# Fitting a helical minibinder to a putative aconitase subunit

A tryptophan on a target helix is the landmark of this site, which runs across a largely nonpolar helical surface to strands bearing lysines and a glutamate. The target is putative aconitase subunit 2 from Bacillales, possibly a single domain of it, and the binder has 67 residues. All structures and binding effects here are computed by a model, not measured.

Target sequence: MNKIKNVIPIQKAFGDPITSDVVVLTGGFSPRYHLNRVTGEFSVEGHPIDGQKVSGKILVCDYARGGIAAGWALNMLKDKGFAPSALVFMKANPVMVQGAIFADIPIAEGFDEAYFELLKQSTRITLDAEKKQIIIES

Starting binder: MEELKREAKALIRIAEAGKTPPYSELNSVLDRVGRIAWDATDSGDIDFEAFRAAFRLFRLAQAQFEQ

Co-folded model of the target and the binder:
Amino acid sequence: MNKIKNVIPIQKAFGDPITSDVVVLTGGFSPRYHLNRVTGEFSVEGHPIDGQKVSGKILVCDYARGGIAAGWALNMLKDKGFAPSALVFMKANPVMVQGAIFADIPIAEGFDEAYFELLKQSTRITLDAEKKQIIIES
Amino acid sequence: MEELKREAKALIRIAEAGKTPPYSELNSVLDRVGRIAWDATDSGDIDFEAFRAAFRLFRLAQAQFEQ
Repeated sequence: MNKIKNVIPIQKAFGDPITSDVVVLTGGFSPRYHLNRVTGEFSVEGHPIDGQKVSGKILVCDYARGGIAAGWALNMLKDKGFAPSALVFMKANPVMVQGAIFADIPIAEGFDEAYFELLKQSTRITLDAEKKQIIIES
Repeated sequence: MEELKREAKALIRIAEAGKTPPYSELNSVLDRVGRIAWDATDSGDIDFEAFRAAFRLFRLAQAQFEQ
């Protein structure tokens, strides 16, 4: 088994290592805008992943959207047990980083866009913040 | 960092008085906290005293946001 093909480098990451199912979103992500506060499901009418559970999964996104209210929404979801288990962005922003750190949610930034299709085909990944890598488990 | 701590504490006093801290000042403080945290992840050293003040401010303002 060739493990090198299943390892995706990332530029920055914070948090404890975590292995979970993955949900991939193209485009920007705001927990306030895109998640149902009561259920933790993706909630944008007409969107391809509308209604999918994001709670307890690693959410992989293009870029972070929003100001401090997005961080508040993330923390509210965490307090209720409905937050994603981790957030992975090609491009994060400081207030999302701050919000995730305060919620004790692992967060990463800076995988190459060439890996986006591989991540879309994946079902489980490990985010290893200390080694700054994503491992495709399945 | 000491200036950021003072700014956070001033906003905490507003929130503790039952008032909504100005959003632009909240955003400025928390954005800078995020930048400092992200830059520090490479070294593994984060100044948790400044983060604790920012965290308290964040949670106090969050309670007013939820209303």

The binder's second helix lies along target I68, P94 and Q98 and reaches the strands, while its third faces target W72 and F102. Every replacement is in the binder. Each variant is built on and compared with the baseline, the best design up to that point.

## I46L/F58V/F65M

Binder I46, in a loop, touches target F14. On the third helix, F58 lies against target G71, W72, N75, Q98 and F102, and F65 against R32, A69 and W72. Introducing I46L/F58V/F65M decreases predicted affinity. The model cannot place this variant reliably. Losing both rings around target W72 is a plausible cause, though the replacements cannot be judged separately.

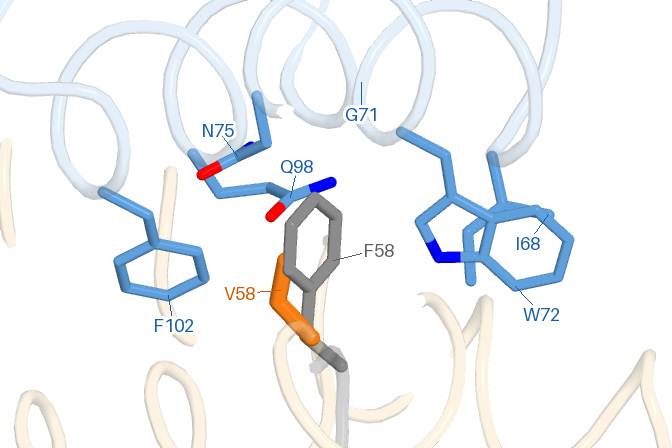
F58V is shown near target W72, N75 and F102, with the old side chain gray, the new one orange and target residues blue. Only one of the repeated predictions is pictured each time, with dashes for its possible hydrogen bonds; the text follows the consensus of the predictions, so the two can differ.

## I46V

This replacement shortens the loop residue touching target F14 by one carbon. Predicted engagement of the target wanes. The binding position again becomes uncertain, so no new contacts are available to explain the loss. The starting design remains the baseline.

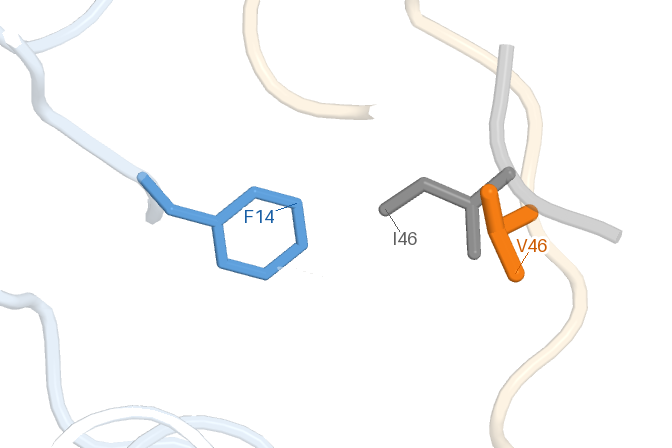
I46V is shown beside target F14.

## D31E/V33S/F55K

On the second helix, D31 touches target P94, and V33 grazes Q98 and F102. On the third, F55 rests against target F102. Computed scoring places D31E/V33S/F55K above the baseline, and all three replacements are carried forward.

The longer E31 reaches target V95 as well as P94, S33 hydrogen-bonds to Q98, and K55 still lies against F102, presumably using its hydrocarbon stem. Binder F51 gains contact with target I101, while binder R59 loses its salt bridge to D79. A polar partner for the Q98 amide may help, but the credit belongs to the set.

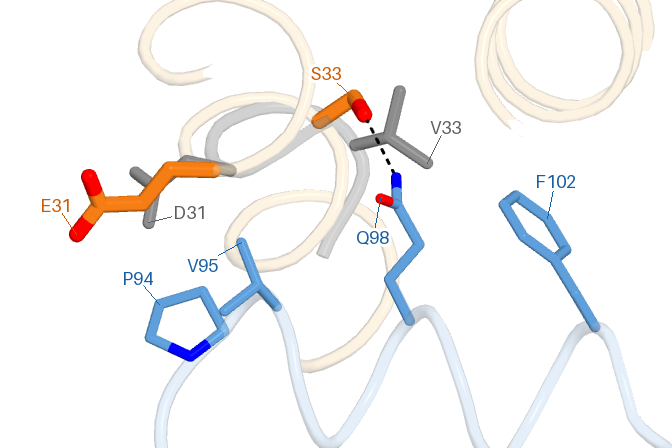
D31E and V33S are shown with target P94, V95, Q98 and F102.

## F58Y

Binder F58 now sits among target G71, W72, N75, G99 and F102, and tyrosine adds a hydroxyl to its ring. Introducing F58Y lowers predicted affinity. Y58 hydrogen-bonds to target N75 and the backbone of G71 and W72, but no longer lies against G99. The new bonds probably fail to repay the cost of fitting a hydroxyl into a snug space and stripping away its water.

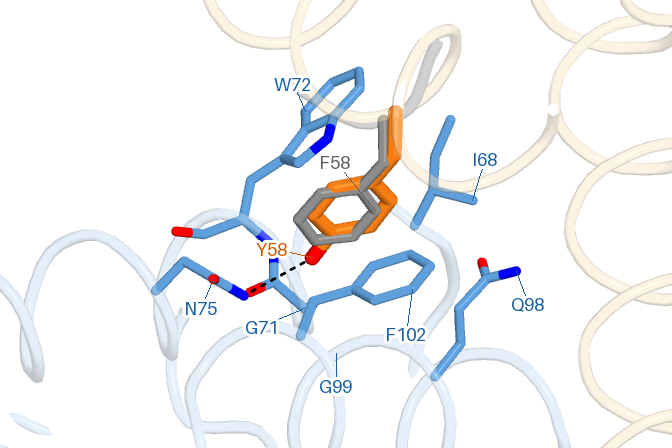
F58Y is shown among target G71, W72, N75, G99 and F102.

## N27W/L30I/E31D/K55R

Binder N27 and L30 both touch target I68, and L30 also meets Q98. E31 contacts target P94 and V95, and K55 contacts F102. Modelled engagement by this variant falls sharply. No dependable arrangement emerges. A bulky tryptophan and a differently branched side chain might crowd target I68, but neither is tested alone.

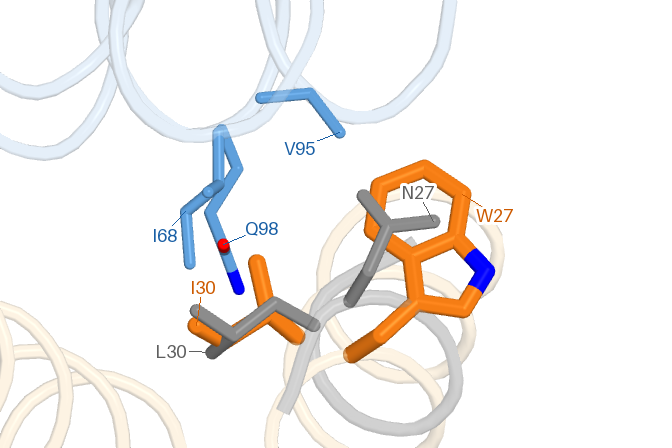
L30I and N27W are shown with target I68, V95 and Q98.

## Q62E

Binder Q62 lies against target W72, and glutamate keeps its shape while adding a negative charge. The prediction puts Q62E about level with the baseline, which keeps Q62. E62 still touches target W72, with small contact shifts elsewhere. This contact seems to depend more on the side chain's shape than on its amide.

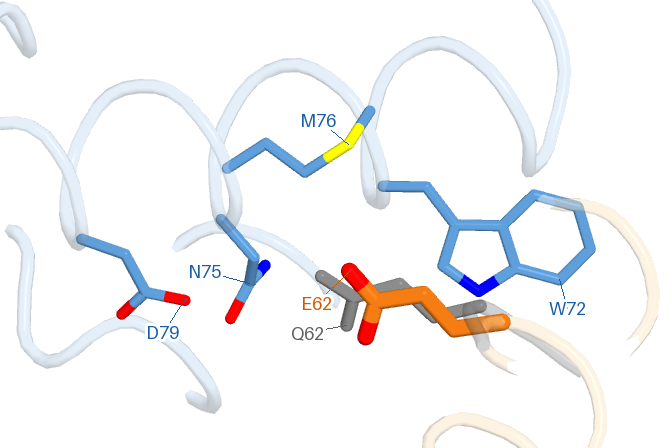
Q62E is shown near target W72, N75, M76 and D79.

## L30N/E31V/K55R/A61N

Binder L30 meets target I68 and Q98, E31 meets P94 and V95, K55 meets F102, and A61 meets W72. Introducing these four replacements greatly decreases predicted affinity. The model finds no settled position for the binder. Placing polar asparagines against target I68 and W72 may be costly, although the other replacements could contribute.

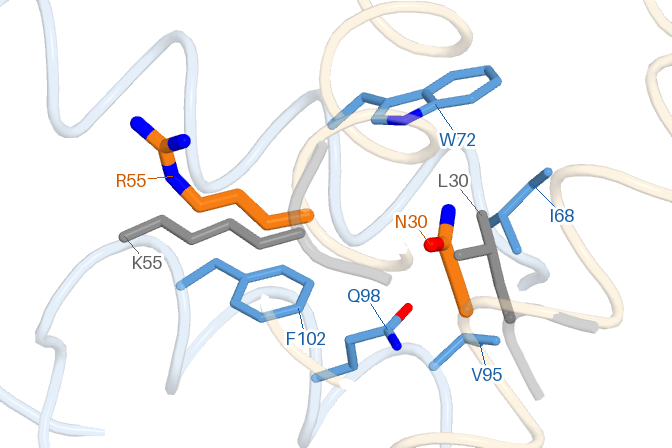
K55R and L30N, laid onto the baseline's pose, are shown with target I68, W72, Q98 and F102.

## R35F

Binder R35, on the second helix, touches target P94. Predicted engagement by R35F persists essentially unchanged, and R35 stays. The phenylalanine touches the same proline and gains no other partner, suggesting that arginine's stem already supplies what this spot can use.

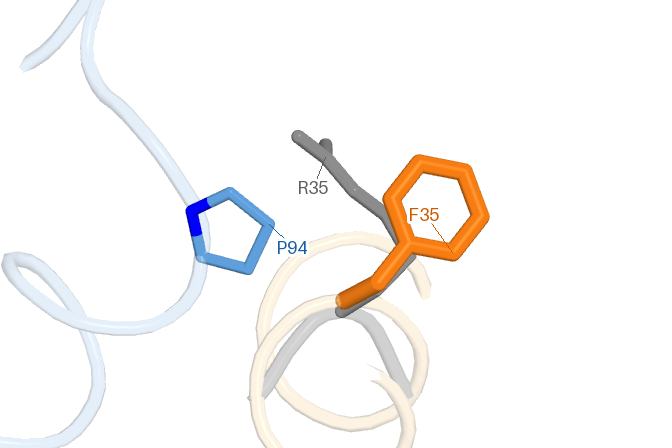
R35F is shown beside target P94.

## L26F

Binder L26 bridges target I68 and W72 from the second helix. Computed scoring places L26F below the baseline. F26 keeps no consistent contact with the target. Both side chains are hydrophobic, so the likely problem is shape: a rigid, flat ring may not fit where leucine does.

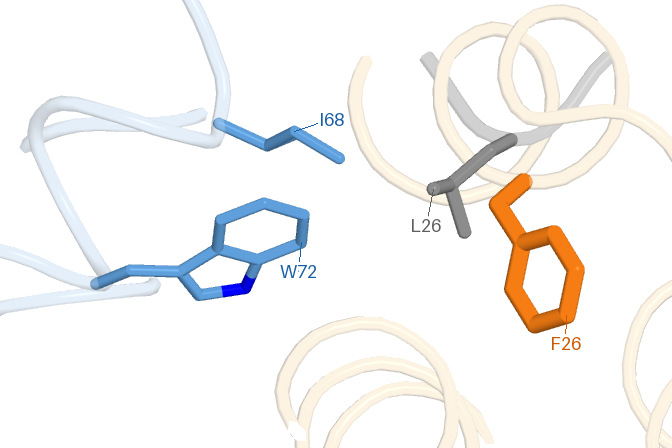
L26F is shown with target I68 and W72.

## F65L

Near the end of the third helix, F65 spans target A69, W72 and M76. Introducing F65L reduces predicted affinity. L65 reaches only target W72, and binder A61 loses contact with that ring. Binder R59 regains its salt bridge to target D79, but this apparently cannot compensate for the smaller nonpolar surface.

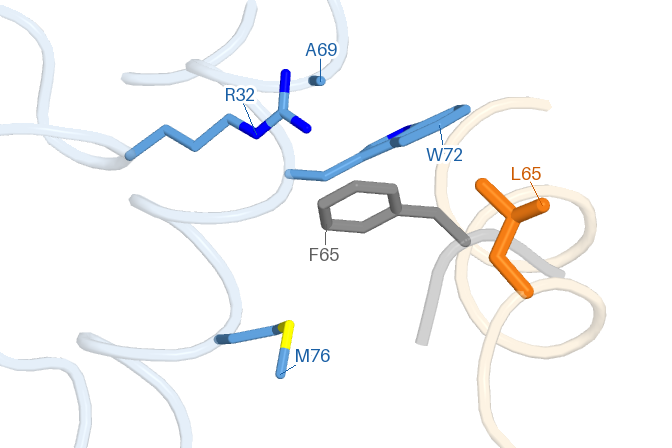
F65L is shown with target R32, A69, W72 and M76.

## R35K/D42Y/F51R/F65K

Binder R35 touches target P94, and D42 forms salt bridges with K12 and K132. F51 covers target I101 and F102, while F65 covers A69, W72 and M76. Modelled engagement by this variant weakens. Its placement is uncertain. Exchanging two aromatic rings for charges opposite hydrophobic patches is a likely burden, though this is not separated from the other changes.

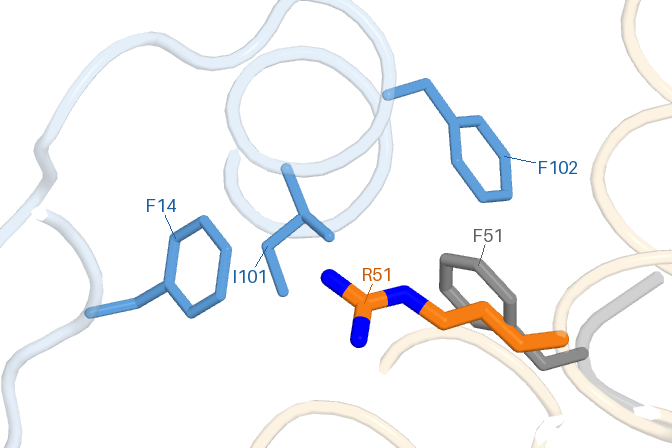
F51R is shown with target F14, I101 and F102.

## L26E/D42H/Q62F

Binder L26 contacts target I68 and W72, D42 pairs with K12 and K132, and Q62 contacts W72. The prediction places L26E/D42H/Q62F far below the baseline. No reliable complex results. A carboxylate between target I68 and W72 is one suspect, and added bulk at binder position 62 is another.

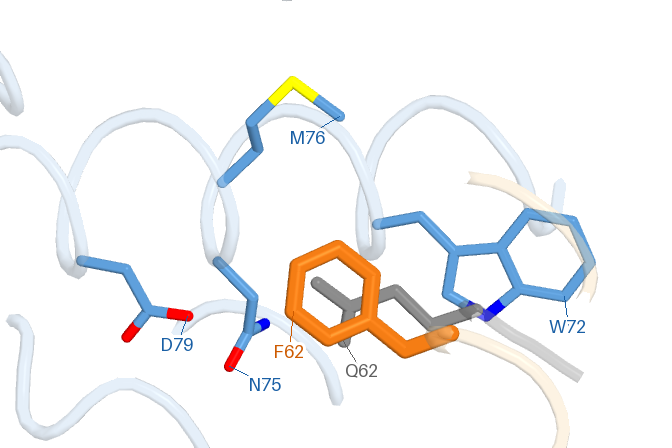
Q62F is shown near target W72, N75, M76 and D79.

## A37I

Binder A37, on the second helix, makes no lasting contact with the target. Introducing A37I increases predicted affinity, and this variant becomes the baseline. I37 reaches target F102 with no other contact changing. The larger hydrocarbon side chain probably fills a gap that alanine leaves beside the ring.

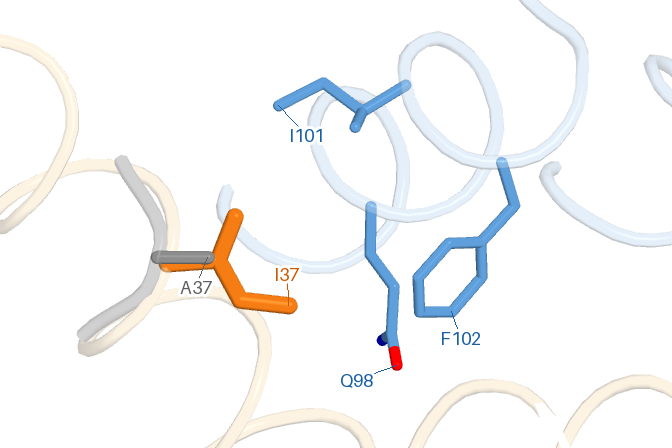
A37I is shown with target Q98, I101 and F102.

## N27V/W38Y/F58H/F65Q

Binder N27 touches target I68. W38 lies among target K12, A13, V97, I107 and E109, hydrogen-bonding to E109, while F58 and F65 flank W72. Predicted engagement by this variant drops steeply.

V27 keeps target I68. Y38 keeps the bond to E109 and finds F14 and P94, but loses A13 and I107. H58 loses target N75, Q98 and G99, and Q65 retains only W72. Binder Y23 and L26 also lose contact. Making three aromatic residues smaller or more polar together likely loosens the fit.

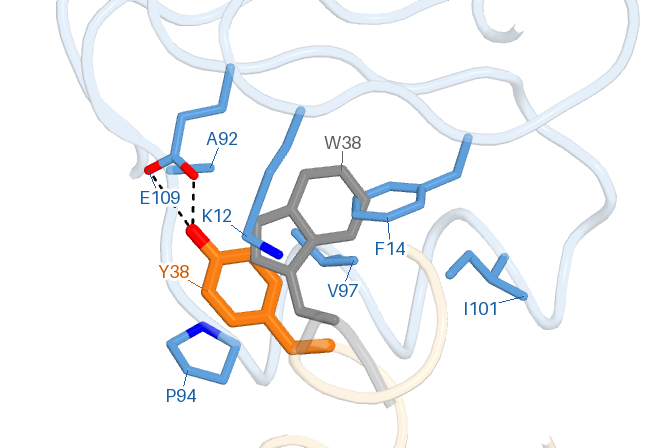
W38Y is shown with target K12, F14, P94, V97 and E109.

## L26H/D42R/A54D

Binder L26 touches target I68 and W72, D42 pairs with K12 and K132, and A54 only brushes Q98 and F102. Computed scoring places this variant far below the baseline.

H26 keeps only target I68, R42 has no stable partner, and D54 hydrogen-bonds to Q98. Binder I37 loses target F102. A positive charge near the target's lysines and a negative one near its F102 could both be unfavorable.

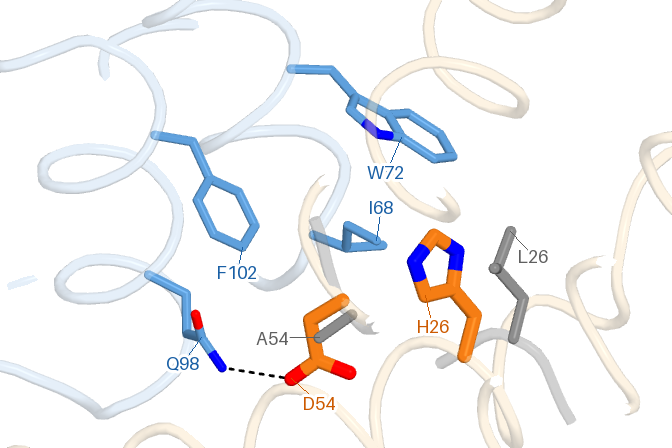
L26H and A54D are shown with target I68, W72, Q98 and F102.

## D39E/A40G/D42N/I46L

Binder D39 grazes target K12, and D42 forms salt bridges with K12 and K132. A40 and, in this baseline, I46 have no consistent target contact. Introducing D39E/A40G/D42N/I46L raises predicted affinity, and all four replacements are carried forward.

N42 gives up the salt bridges, lies against target K12 and hydrogen-bonds to the backbone of A13. E39 still only grazes K12, and G40 and L46 stay clear of the target. Binder W38 gains target F14 and I101, and the backbone bond to target Q98 passes from binder L30 to G34. The set may seat the helix better, but no single replacement can be credited.

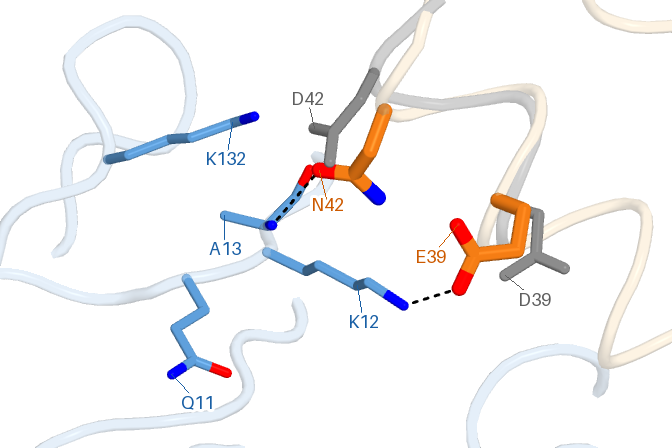
D42N and D39E are shown with target Q11, K12, A13 and K132.

## I37V

Binder I37 rests against target F102, and valine is one carbon shorter. Modelled engagement by I37V wanes markedly. V37 touches target I101 instead, and binder W38 loses its own contact with I101. Since neither alanine nor valine reaches F102, isoleucine's extra length appears to be what matters.

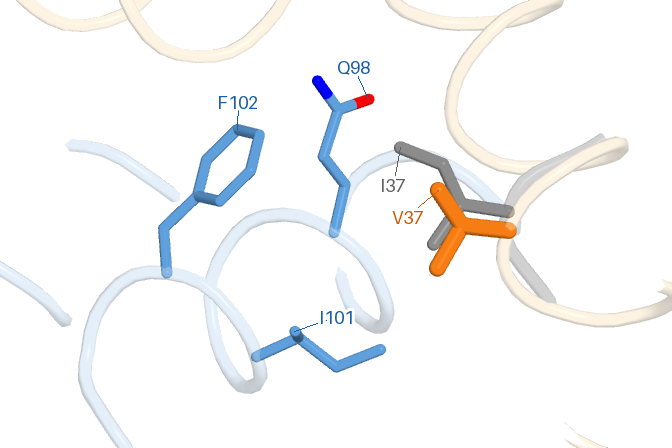
I37V is shown with target Q98, I101 and F102.

## Y23H/L30I/R59K

Binder Y23 and L30 touch target I68, and L30 also touches Q98. R59 hydrogen-bonds to target N75 and the backbone of F102. The prediction places Y23H/L30I/R59K below the baseline.

H23 loses hold of target I68, and K59 keeps only the bond to N75. I30 retains I68 and takes over the backbone bond to Q98 from binder G34, but no longer nestles against Q98. These small losses may add up.

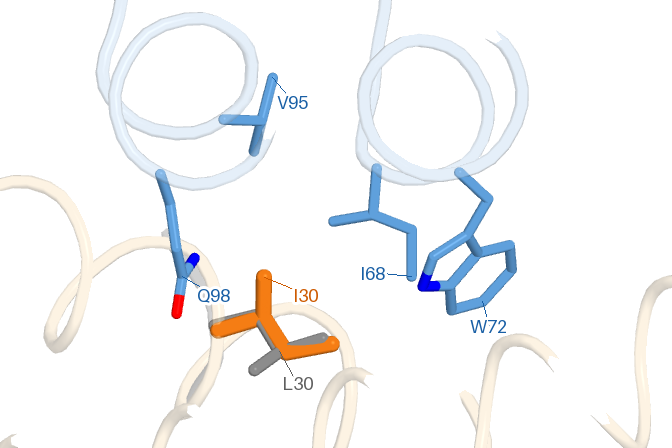
L30I is shown with target I68, W72, V95 and Q98.

## The resulting design

The best design carries D31E/V33S/A37I/D39E/A40G/D42N/I46L/F55K. Its predicted binding is far better than that of the starting binder, and its interface is modelled with confidence.

Final binder: MEELKREAKALIRIAEAGKTPPYSELNSVLERSGRIIWEGTNSGDLDFEAFRAAKRLFRLAQAQFEQ

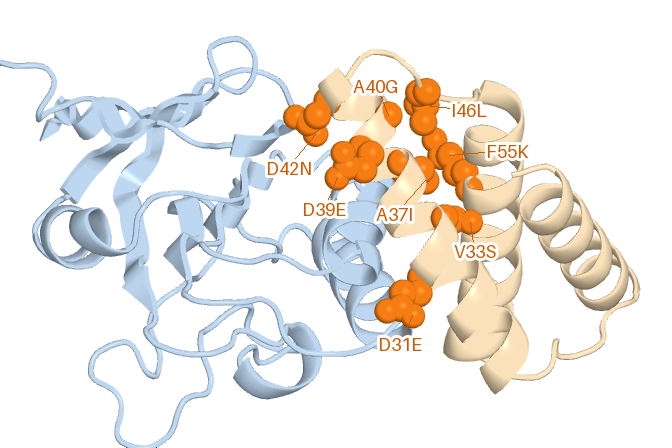
The whole complex shows the target in pale blue, the binder in pale orange and the side chains that differ from the start as orange spheres.

## What this target wants

The predictions favor closely fitted nonpolar side chains around target I68, W72 and F102. Single replacements give the clearest evidence: binder position 26 prefers leucine to phenylalanine, 37 prefers isoleucine to alanine or valine, 58 prefers phenylalanine to tyrosine, and 65 prefers phenylalanine to leucine. Binder Y23, L30 and F51 extend this surface, and W38 links the target's helices to its strands, though these four are changed only in combinations.

Around that surface, the favored design hydrogen-bonds to the target through binder N42 to the A13 backbone, W38 to E109, R59 to N75 and the F102 backbone, and the G34 backbone to Q98. Salt bridges to target K12 and K132 appear dispensable. Binder position 35 accepts arginine or phenylalanine, and 62 accepts glutamine or glutamate.

The predictions argue against shrinking the side chains at binder positions 37 and 65, putting a ring at 26 or adding a hydroxyl at 58. Less directly, they discourage charges opposite the hydrophobic patches and a positive residue at 42. Here a new hydrogen bond is rarely expected to make up for a poorer fit.